# Nanobody variants against a Flavobacterium Imm33-like domain-containing protein

Target, the Imm33-like domain-containing protein: MEWNIFEKEQKEICKKYNLEWNSVNENSMLAVNDSLFLNIEPINGLRHNRNGNIEGWYIWSGDEIPHDEENFFKSIHIYHLIDSKPEILKYLGLPVGYRFQIDSKKYEDIWFDEKVANV

Starting nanobody, numbered sequentially along its chain: QVQLQESGGGLVQAGGSLRLSCAASGISISIYQLAWYRQTPGKQRERIAIITIGGRTNYVDSVKGRFTISRDDAKNTMYLQMNSLIPEDTAVYYCNLTNVLVRDGPEFWGRGTQVTVSS

Co-folded model of the target and the binder:
Amino acid sequence: MEWNIFEKEQKEICKKYNLEWNSVNENSMLAVNDSLFLNIEPINGLRHNRNGNIEGWYIWSGDEIPHDEENFFKSIHIYHLIDSKPEILKYLGLPVGYRFQIDSKKYEDIWFDEKVANV
Amino acid sequence: QVQLQESGGGLVQAGGSLRLSCAASGISISIYQLAWYRQTPGKQRERIAIITIGGRTNYVDSVKGRFTISRDDAKNTMYLQMNSLIPEDTAVYYCNLTNVLVRDGPEFWGRGTQVTVSS
């Protein structure tokens, strides 16, 4: 699957919400919690500032405060999501400080959160 | 009940160092975004350092390179190492815990600890 397909979708999401597209490199890393891979909904993401080869994306699933867990977020390469969770890739173009929440029933909520923008 | 207790403040000469601690009880810090704020009389409380659940940090320019925030989730404690202190660092320092994993998640504040830097 060529990355350009997901970049087109990212630009479409940004256009829909009147936002500037903020690209990510598929060979960069981001952070996930294992809940993302357990078919739990909704899927949540938030974007902090980039730090070198690490995009500021943090992604997990669920709508309740999780149980306490050491090392809640673990880094992975973005290209691993192409096969495992392709449905989130179109949101990765959202600007720093933005959050998304989605499910398989076409729920989509995108918002700016000051609490994550200045990190 | 959730309680945050700052310690390690006090009087120090310019150029000196202090280490602030924030010990939490009644809650686990592992799924919280942690921050240090400070406040001088007549001014608004400002966030000076933040550390995410994933361990990423950010600082305001006035403390970059001098202050280091850290977290020890196993000890339920966060820290602020303050080096090369200057009189402008004189303030009450507060620890803050925010859950960003849910929309409008809970936020907790410590009672504050005084840091006074003499010239």
């Amino acid at each position: 699957m060529e990355w350009n397909i997901f970049e087109k979708e990212q630009k479409e999401i940004c256009k829909k919400y009147n936002l500037e597209w903020n690209s990510v490199n598929e060979n960069s890393m981001l952070a996930v919690n294992d809940s993302l891979f357990l078919n739990i909904e909704p899927i949540n993401g938030l974007r902090h500032n980039r730090n070198g080869n690490i995009e500021g994306w943090y992604i997990w699933s669920g709508d309740e405060i999780p149980h306490d867990e050491e090392n809640f977020f673990k880094s992975i390469h973005i290209y691993h999501l192409i096969d495992s969770k392709p449905e989130i890739l179109k949101y990765l173009g959202l600007p720093v400080g933005y959050r998304f929440q989605i499910d398989s029933k076409k729920y989509e909520d995108i918002w700016f959160d000051e609490k994550v923008a200045n990190v | 009940q959730v309680q945050l207790q700052e310690s390690g403040g006090g009087l120090v000469q310019a150029g000196g160092s202090l280490r602030l601690s924030c010990a939490a009880s009644g809650i686990s810090i592992s799924i919280y975004q942690l921050a240090w704020y400070r406040q001088t009389p007549g001014k608004q409380r400002e966030r000076i350092a933040i550390i995410t659940i994933g361990g990423r940090t950010n600082y305001v320019d006035s403390v970059k390179g001098r202050f280091t925030i850290s977290r020890d989730d196993a000890k339920n404690t966060m820290y602020l190492q303050m080096n090369s202190l200057i009189p402008e660092d004189t303030a009450v320092y507060y620890c803050n815990l925010t859950n960003v994993l849910v929309r409008d998640g809970p936020e907790f504040w410590g009672r504050g600890t005084q840091v006074t830097v003499s010239s």

All structures and effects on binding were predicted by computer, not measured.

## CDR1, CDR2 and the base of CDR3

The first variant combined S28T, S30R, L34M and N58E. In the starting binder, S28 hydrogen-bonded to target D68 and S30 to the backbone of target E69, L34 had no steady partner, and N58 lay against target V119. The variant ranked lower than the start, which remained the running best. It could not be placed reliably on the target, so contacts offered no explanation.

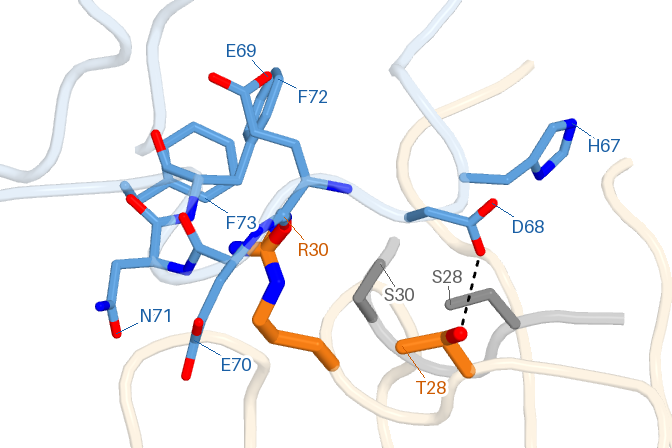
Binder mutations S30R and S28T near target D68, E69 and E70, with old side chains gray, new ones orange and target residues blue. In every panel, a dashed line is a polar contact in that particular model; the discussion ignores those that don't recur across predictions.

T98Y replaced a CDR3 threonine that rested against target K115. Predicted affinity increased greatly, and this variant became the running best. The tyrosine kept that contact and added a hydrogen bond to target D113, probably because its ring carried a hydroxyl farther than threonine could. Binder E107 also gained a salt bridge with target K115, while framework residue R47 shifted its hydrogen bonding from the backbone of target N118 to that of K115 and A117.

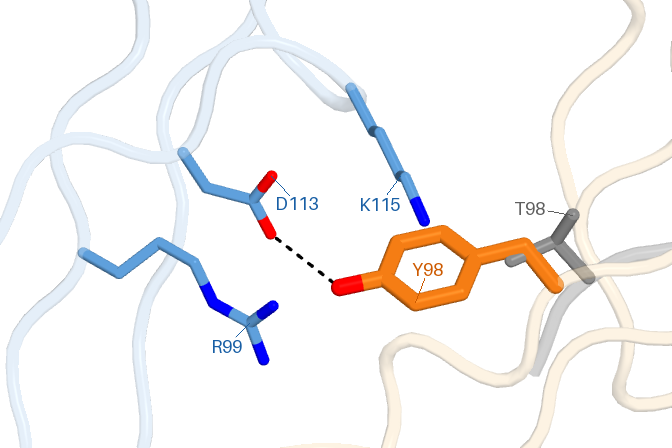
Binder mutation T98Y with target R99, D113 and K115.

## The hydrophobic patch and its surroundings

I31M, I53Y and V100L altered all three loops. Binder I31 had only grazed the target segment around P66, I53 touched target F73, and V100 sat against target L46. The variant ranked far worse. M31 met target P66 and F72 and Y53 added target Y58, but L100 traded target L46 for V116, and binder Q33 and R47 lost their hydrogen bonds to the target backbone. The altered packing may have displaced that polar edge.

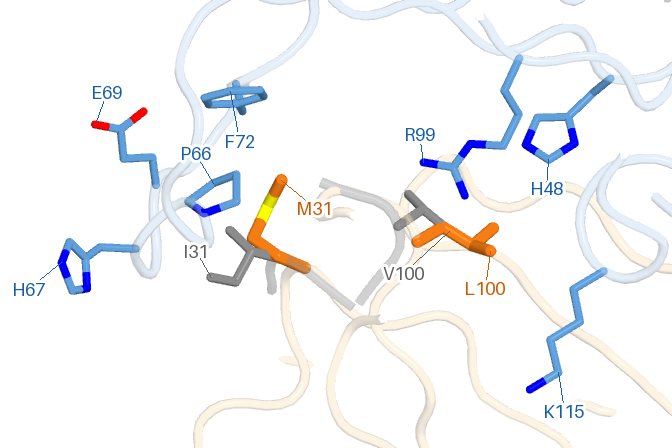
Binder mutations V100L and I31M with target H48, P66, F72, R99 and K115.

The next variant carried S30N, I31L, I53Y and L101T. In the running best, S30 hydrogen-bonded to target D68, I31 made glancing contacts and I53 touched target F73, while L101 nestled among target W60, P66, F72 and F73. Predicted affinity decreased. N30 and L31 contacted target H67, and Y53 spread over target I65, F72 and F73. T101 moved to target E64 and I65, losing a backbone hydrogen bond to W60. A small, polar threonine was probably a poor match for the aromatic patch.

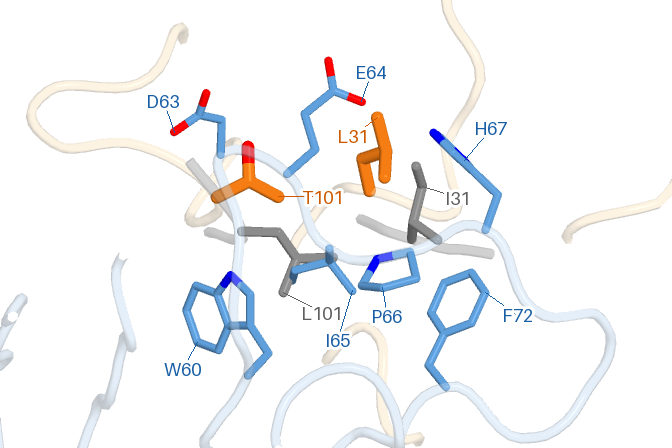
Binder mutations L101T and I31L with target W60, I65, P66, H67 and F72.

Y98F, V100W, L101R and V102R rewrote much of CDR3. The original residues contacted, respectively, target D113 and K115, target L46, the aromatic patch, and target E64 and I65. The set was predicted to be very harmful, and no dependable binding arrangement emerged. Losing the hydroxyl, crowding position 100 and putting a charge among aromatic rings were all plausible causes.

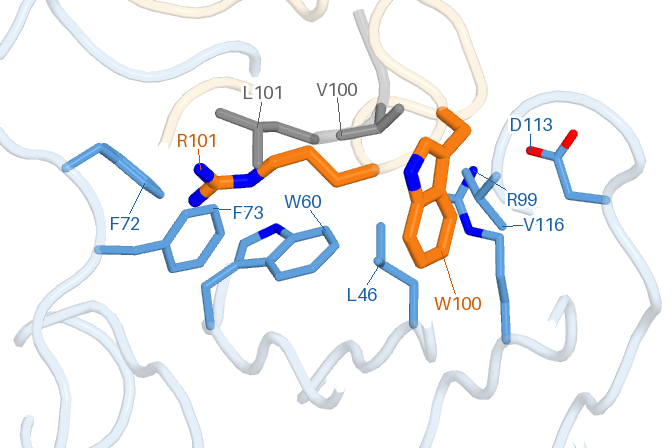
Binder mutations L101R and V100W, laid onto the earlier design's pose, with target L46, W60, F72 and F73.

Y98R alone exchanged the tyrosine that contacted target D113 and K115. It ranked far lower, and its position on the target was uncertain. Although arginine can pair with aspartate, target R99 and K115 were also nearby and may have repelled another positive charge.

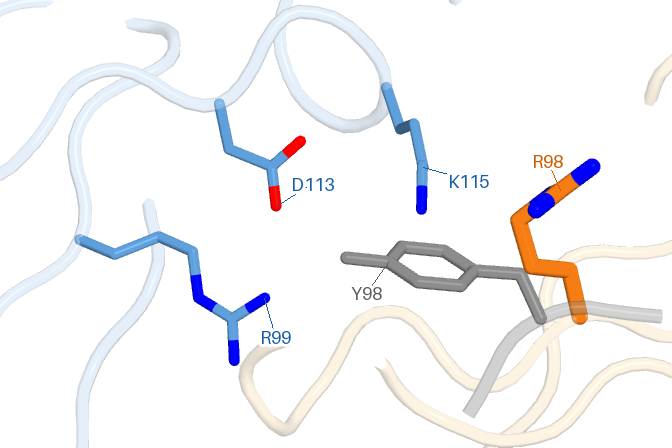
Binder mutation Y98R with target R99, D113 and K115.

S28H, I31F and P106T changed the serine bonded to target D68, the loosely engaged CDR1 isoleucine and a CDR3 proline lying on target I65. Together they were expected to hurt. F31 reached target P66, H67, E69 and F72, but H28 and T106 had no stable partners, and binder R56 and N58 lost contacts in CDR2. The added aromatic surface apparently did not offset these losses.

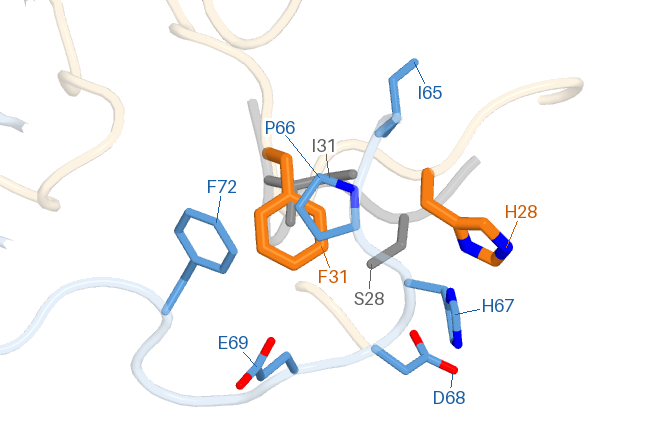
Binder mutations I31F and S28H with target P66, H67, D68, E69 and F72.

S28K, Q33E and N99Q came next. Binder S28 hydrogen-bonded to target D68 and Q33 to the backbone of target K115, while N99 only brushed target I65. The variant ranked better, and all three mutations were carried forward. K28 had no steady contact in this prediction, E33 lightly touched target H48, Q99 settled against target I65, and binder R47 regained its bond to the backbone of target N118. The longer glutamine or an acid near the histidine may have helped, but neither was tested alone.

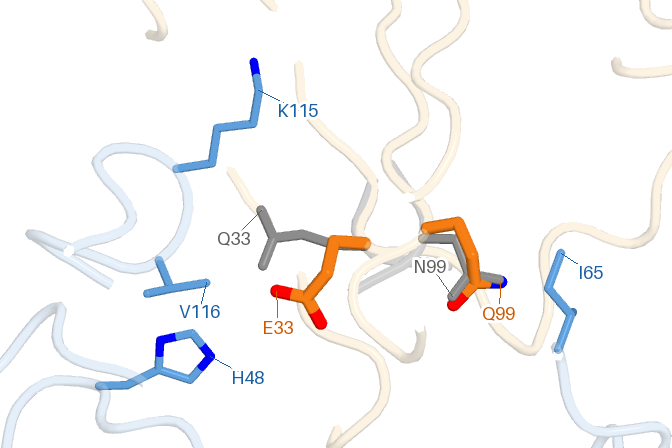
Binder mutations Q33E and N99Q with target H48, I65, K115 and V116.

## The CDR2 face and the acidic rim

Another variant combined S30R, I50P, G54T and V102I. Binder S30 skimmed target E69, I50 lay on target V119, G54 scarcely reached target Y58 and F73, and V102 touched target E64 and I65. It ranked far higher and became the running best. R30 formed a salt bridge with target D68 and lay along E69 and E70. T54 packed against target Y58 and F73, and both it and binder T52 hydrogen-bonded to that tyrosine. P50 and I102 kept their predecessors' partners. Charge pairing and filling the space beside the glycine were likely contributors, though their shares were unknown.

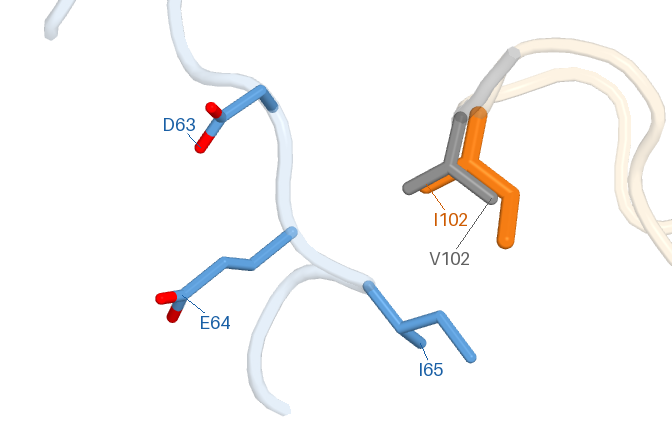
Binder mutation V102I with target D63, E64 and I65.

P50I and T54G reversed two of those mutations, alongside R56F and E107D. Binder P50 touched target V119, T54 engaged target Y58 and F73, R56 hydrogen-bonded to the backbone of target N49 and E55, and E107 paired with target K115. Predicted affinity decreased sharply. I50 kept its contact and D107 its salt bridge, but G54 barely met the aromatic pair and F56 lay on target N51 and I54. The loss of CDR2 hydrogen bonds was a likely cost.

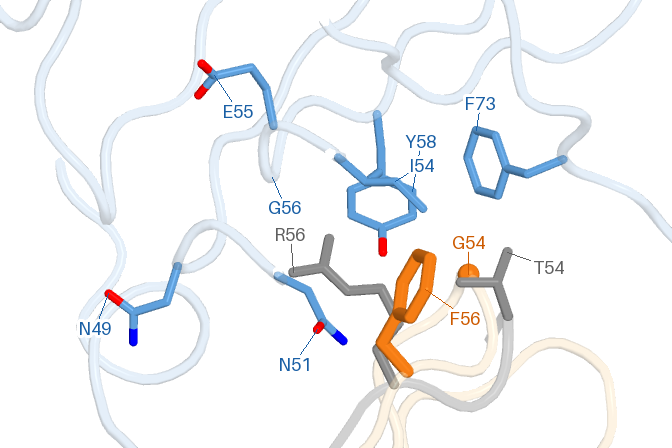
Binder mutations R56F and T54G with target N49, N51, E55, Y58 and F73.

K28Y, E33H and Y98T were made together. In the running best, K28 now touched target D68, E33 hydrogen-bonded to target H48, and Y98 bonded to both target R99 and D113. The variant ranked much worse and had no reliable placement. Undoing T98Y, which had been strongly favored on its own, probably explained part of the drop.

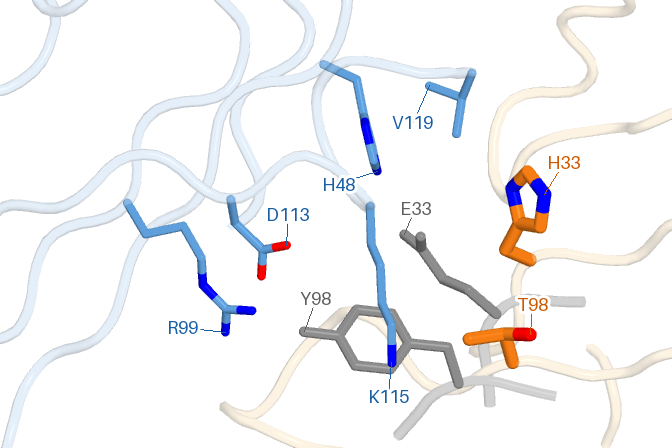
Binder mutations Y98T and E33H with target H48, R99, D113 and K115.

K28T alone replaced the lysine lying against target D68. It was predicted to be harmless, ranking about level with the running best, which kept K28. The threonine hydrogen-bonded to the same aspartate, suggesting that one modest polar contact could stand in for another here.

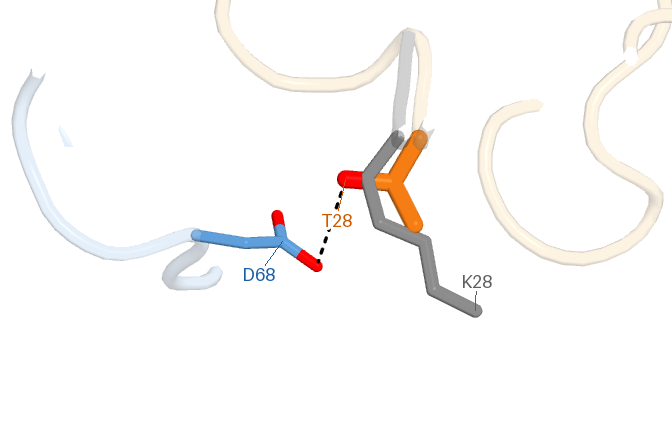
Binder mutation K28T with target D68.

R30E, L101V, I102T and R103Q affected both charged and nonpolar contacts. Binder R30 and R103 formed salt bridges with target D68 and D109, respectively, L101 occupied the aromatic patch, and I102 touched target E64 and I65. The combination was expected to hurt greatly, and its binding geometry was unresolved. It removed both positive charges, put an acid by the acidic rim and shrank two hydrophobic side chains, any of which could have contributed.

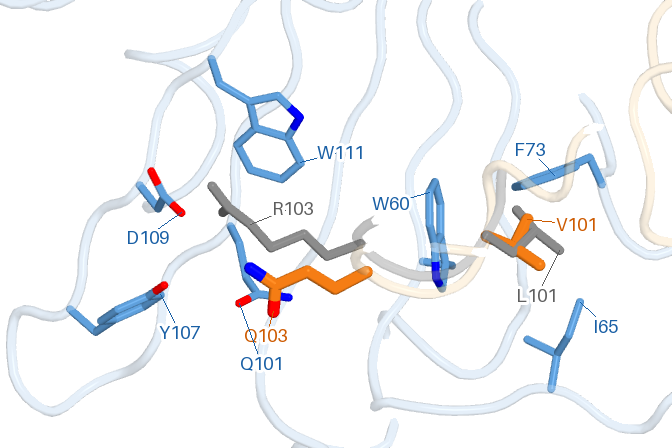
Binder mutations L101V and R103Q with target W60, F73, D109 and W111.

## The target's C-terminal segment and H48

N58D changed a CDR2 asparagine that hydrogen-bonded to the backbone of target N118 and also touched V119. The variant ranked lower. D58 retained only the contact with target V119, binder R47 switched backbone partners, and binder T52 lost its bond to target Y58. Aspartate lacks the amide's hydrogen-bond donor, and its charge may also have been unwelcome near the end of the modelled target chain.

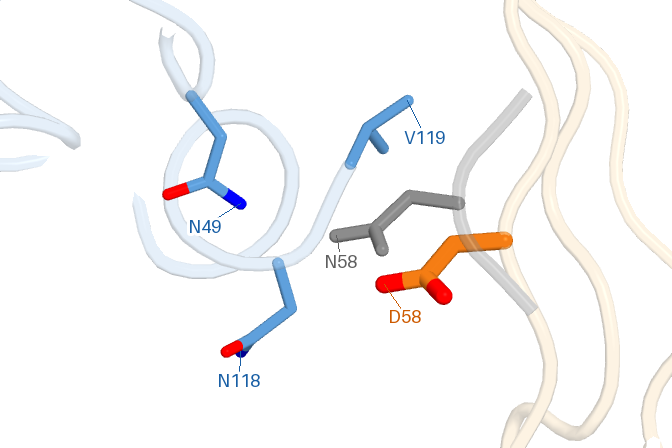
Binder mutation N58D with target N49, N118 and V119.

T54G, Y98P and Q99W replaced the threonine bonded to target Y58, the tyrosine bonded to target R99 and D113, and a glutamine now only grazing target I65. Predicted affinity decreased steeply, with no trustworthy complex to inspect. Two hydrogen-bonding side chains were gone, and proline may also have distorted the base of CDR3.

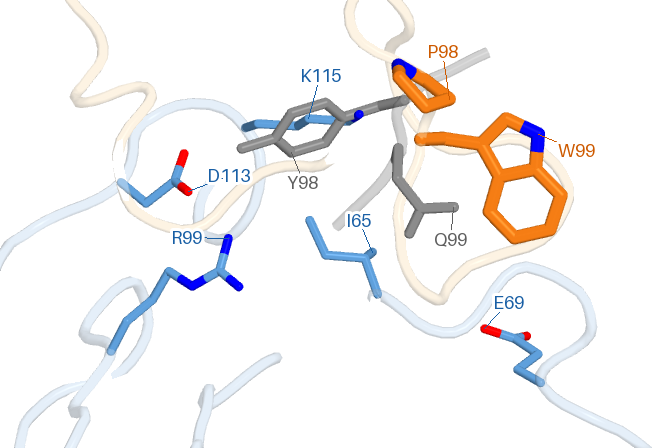
Binder mutations Y98P and Q99W with target I65, R99, D113 and K115.

E33D, R56F and N58E each altered a hydrogen-bonding residue: E33 bonded to target H48, R56 to the backbone of target N49 and E55, and N58 to that of target N118. The set was predicted to be harmful. D33 preserved its bond, whereas F56 merely rested on target N51 and I54, and E58 on target N118 and V119. Packing again seemed a poor substitute for hydrogen bonds to the target backbone.

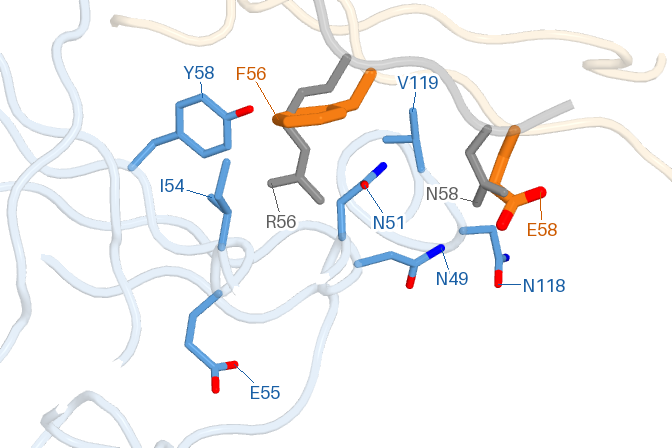
Binder mutations R56F and N58E with target N49, N51, I54, E55, N118 and V119.

## Around target E64 and I65

I31T, E33K, T52V and I102K changed binder residues that contacted, in turn, target P66, H48, Y58, and the pair E64 and I65. The variant ranked far lower and did not settle into a clear orientation. Valine could not keep the threonine's hydrogen bond, and the charge reversal beside target H48 may have added to the cost. Any attraction between binder K102 and the nearby target acids was apparently insufficient.

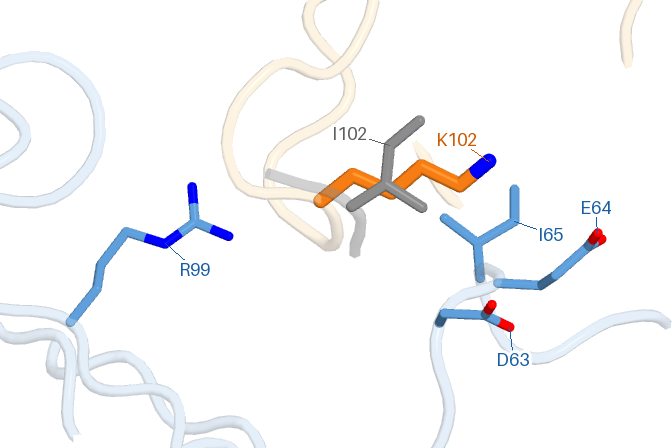
Binder mutation I102K with target D63, E64, I65 and R99.

I31S, Y98F and I102Y replaced the isoleucine on target P66, the tyrosine bonded to target R99 and D113, and the isoleucine on target E64 and I65. This variant ranked much worse. S31 had no lasting contact, and F98 kept only target K115. Y102 touched target D63 and E64 and bonded to the I65 backbone, while binder L101 lost target F72. The result was consistent with an important role for the Y98 hydroxyl, though it did not isolate it.

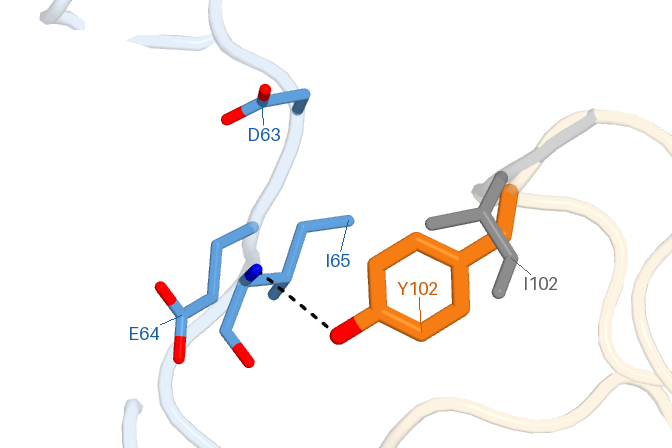
Binder mutation I102Y with target D63, E64 and I65.

Q99I, V100W, I102Y and R103E all fell in CDR3. Binder Q99 brushed target I65, V100 touched target L46, I102 lay on target E64 and I65, and R103 paired with target D109 while resting on W111. The mutations were predicted to be strongly harmful, and the bound arrangement was uncertain. Repulsion between binder E103 and target D109, or excess bulk at position 100, may have been responsible.

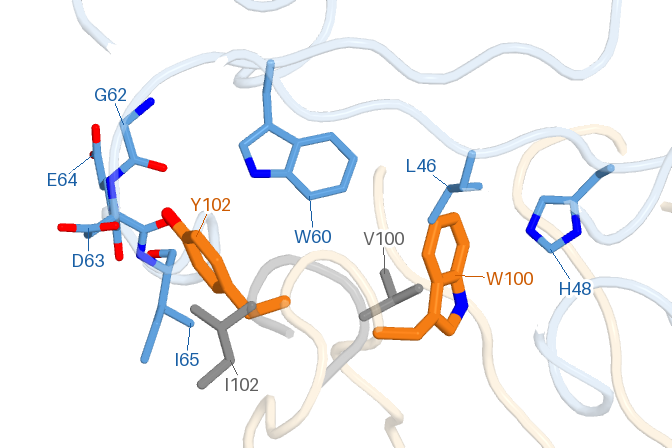
Binder mutations I102Y and V100W with target L46, W60, E64 and I65.

## The interface as a whole

The best design overall carried S28K, S30R, Q33E, I50P, G54T, T98Y, N99Q and V102I, and it ranked far above the start with a confidently predicted interface.

Its sequence: QVQLQESGGGLVQAGGSLRLSCAASGIKIRIYELAWYRQTPGKQRERIAPITITGRTNYVDSVKGRFTISRDDAKNTMYLQMNSLIPEDTAVYYCNLYQVLIRDGPEFWGRGTQVTVSS

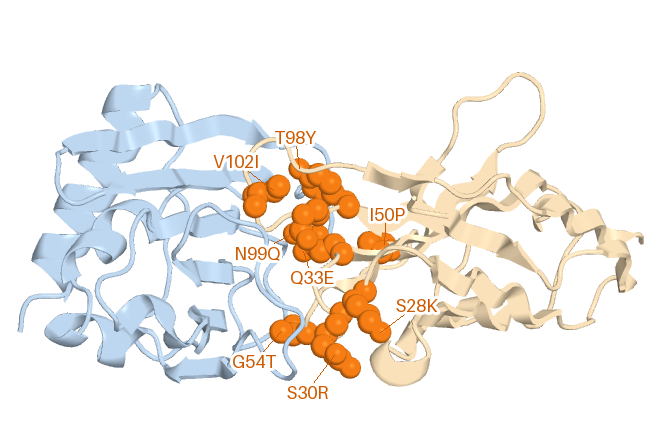
The whole final complex, with the target pale blue, the binder pale orange and side chains that differ from the start as orange spheres.

The predictions most clearly favored tyrosine at binder position 98, with its ring against target K115 and its hydroxyl in reach of target D113 and R99. Further along CDR3 they favored aliphatic side chains: V100 on target L46, L101 among target W60, P66, F72 and F73, and I102 on target E64 and I65. In CDR2, the preferred design offered threonines at 52 and 54 to target Y58, and hydrogen-bond donors R56 and N58, assisted by framework R47, to the target backbone. Its charges complemented their surroundings, with binder R30, R103 and E107 facing target D68, D109 and K115, and binder E33 beside target H48. Position 28 accepted lysine or threonine.

Single mutations argued against arginine at binder position 98 and aspartate at 58. Less directly, combined mutations argued against dropping the Y98 hydroxyl, enlarging V100, making L101 smaller or polar, removing CDR2 hydrogen bonds, and reversing the charge at 30, 33 or 103. Overall, the predictions favored added bulk where it filled a gap and largely preserved the surrounding hydrogen bonds.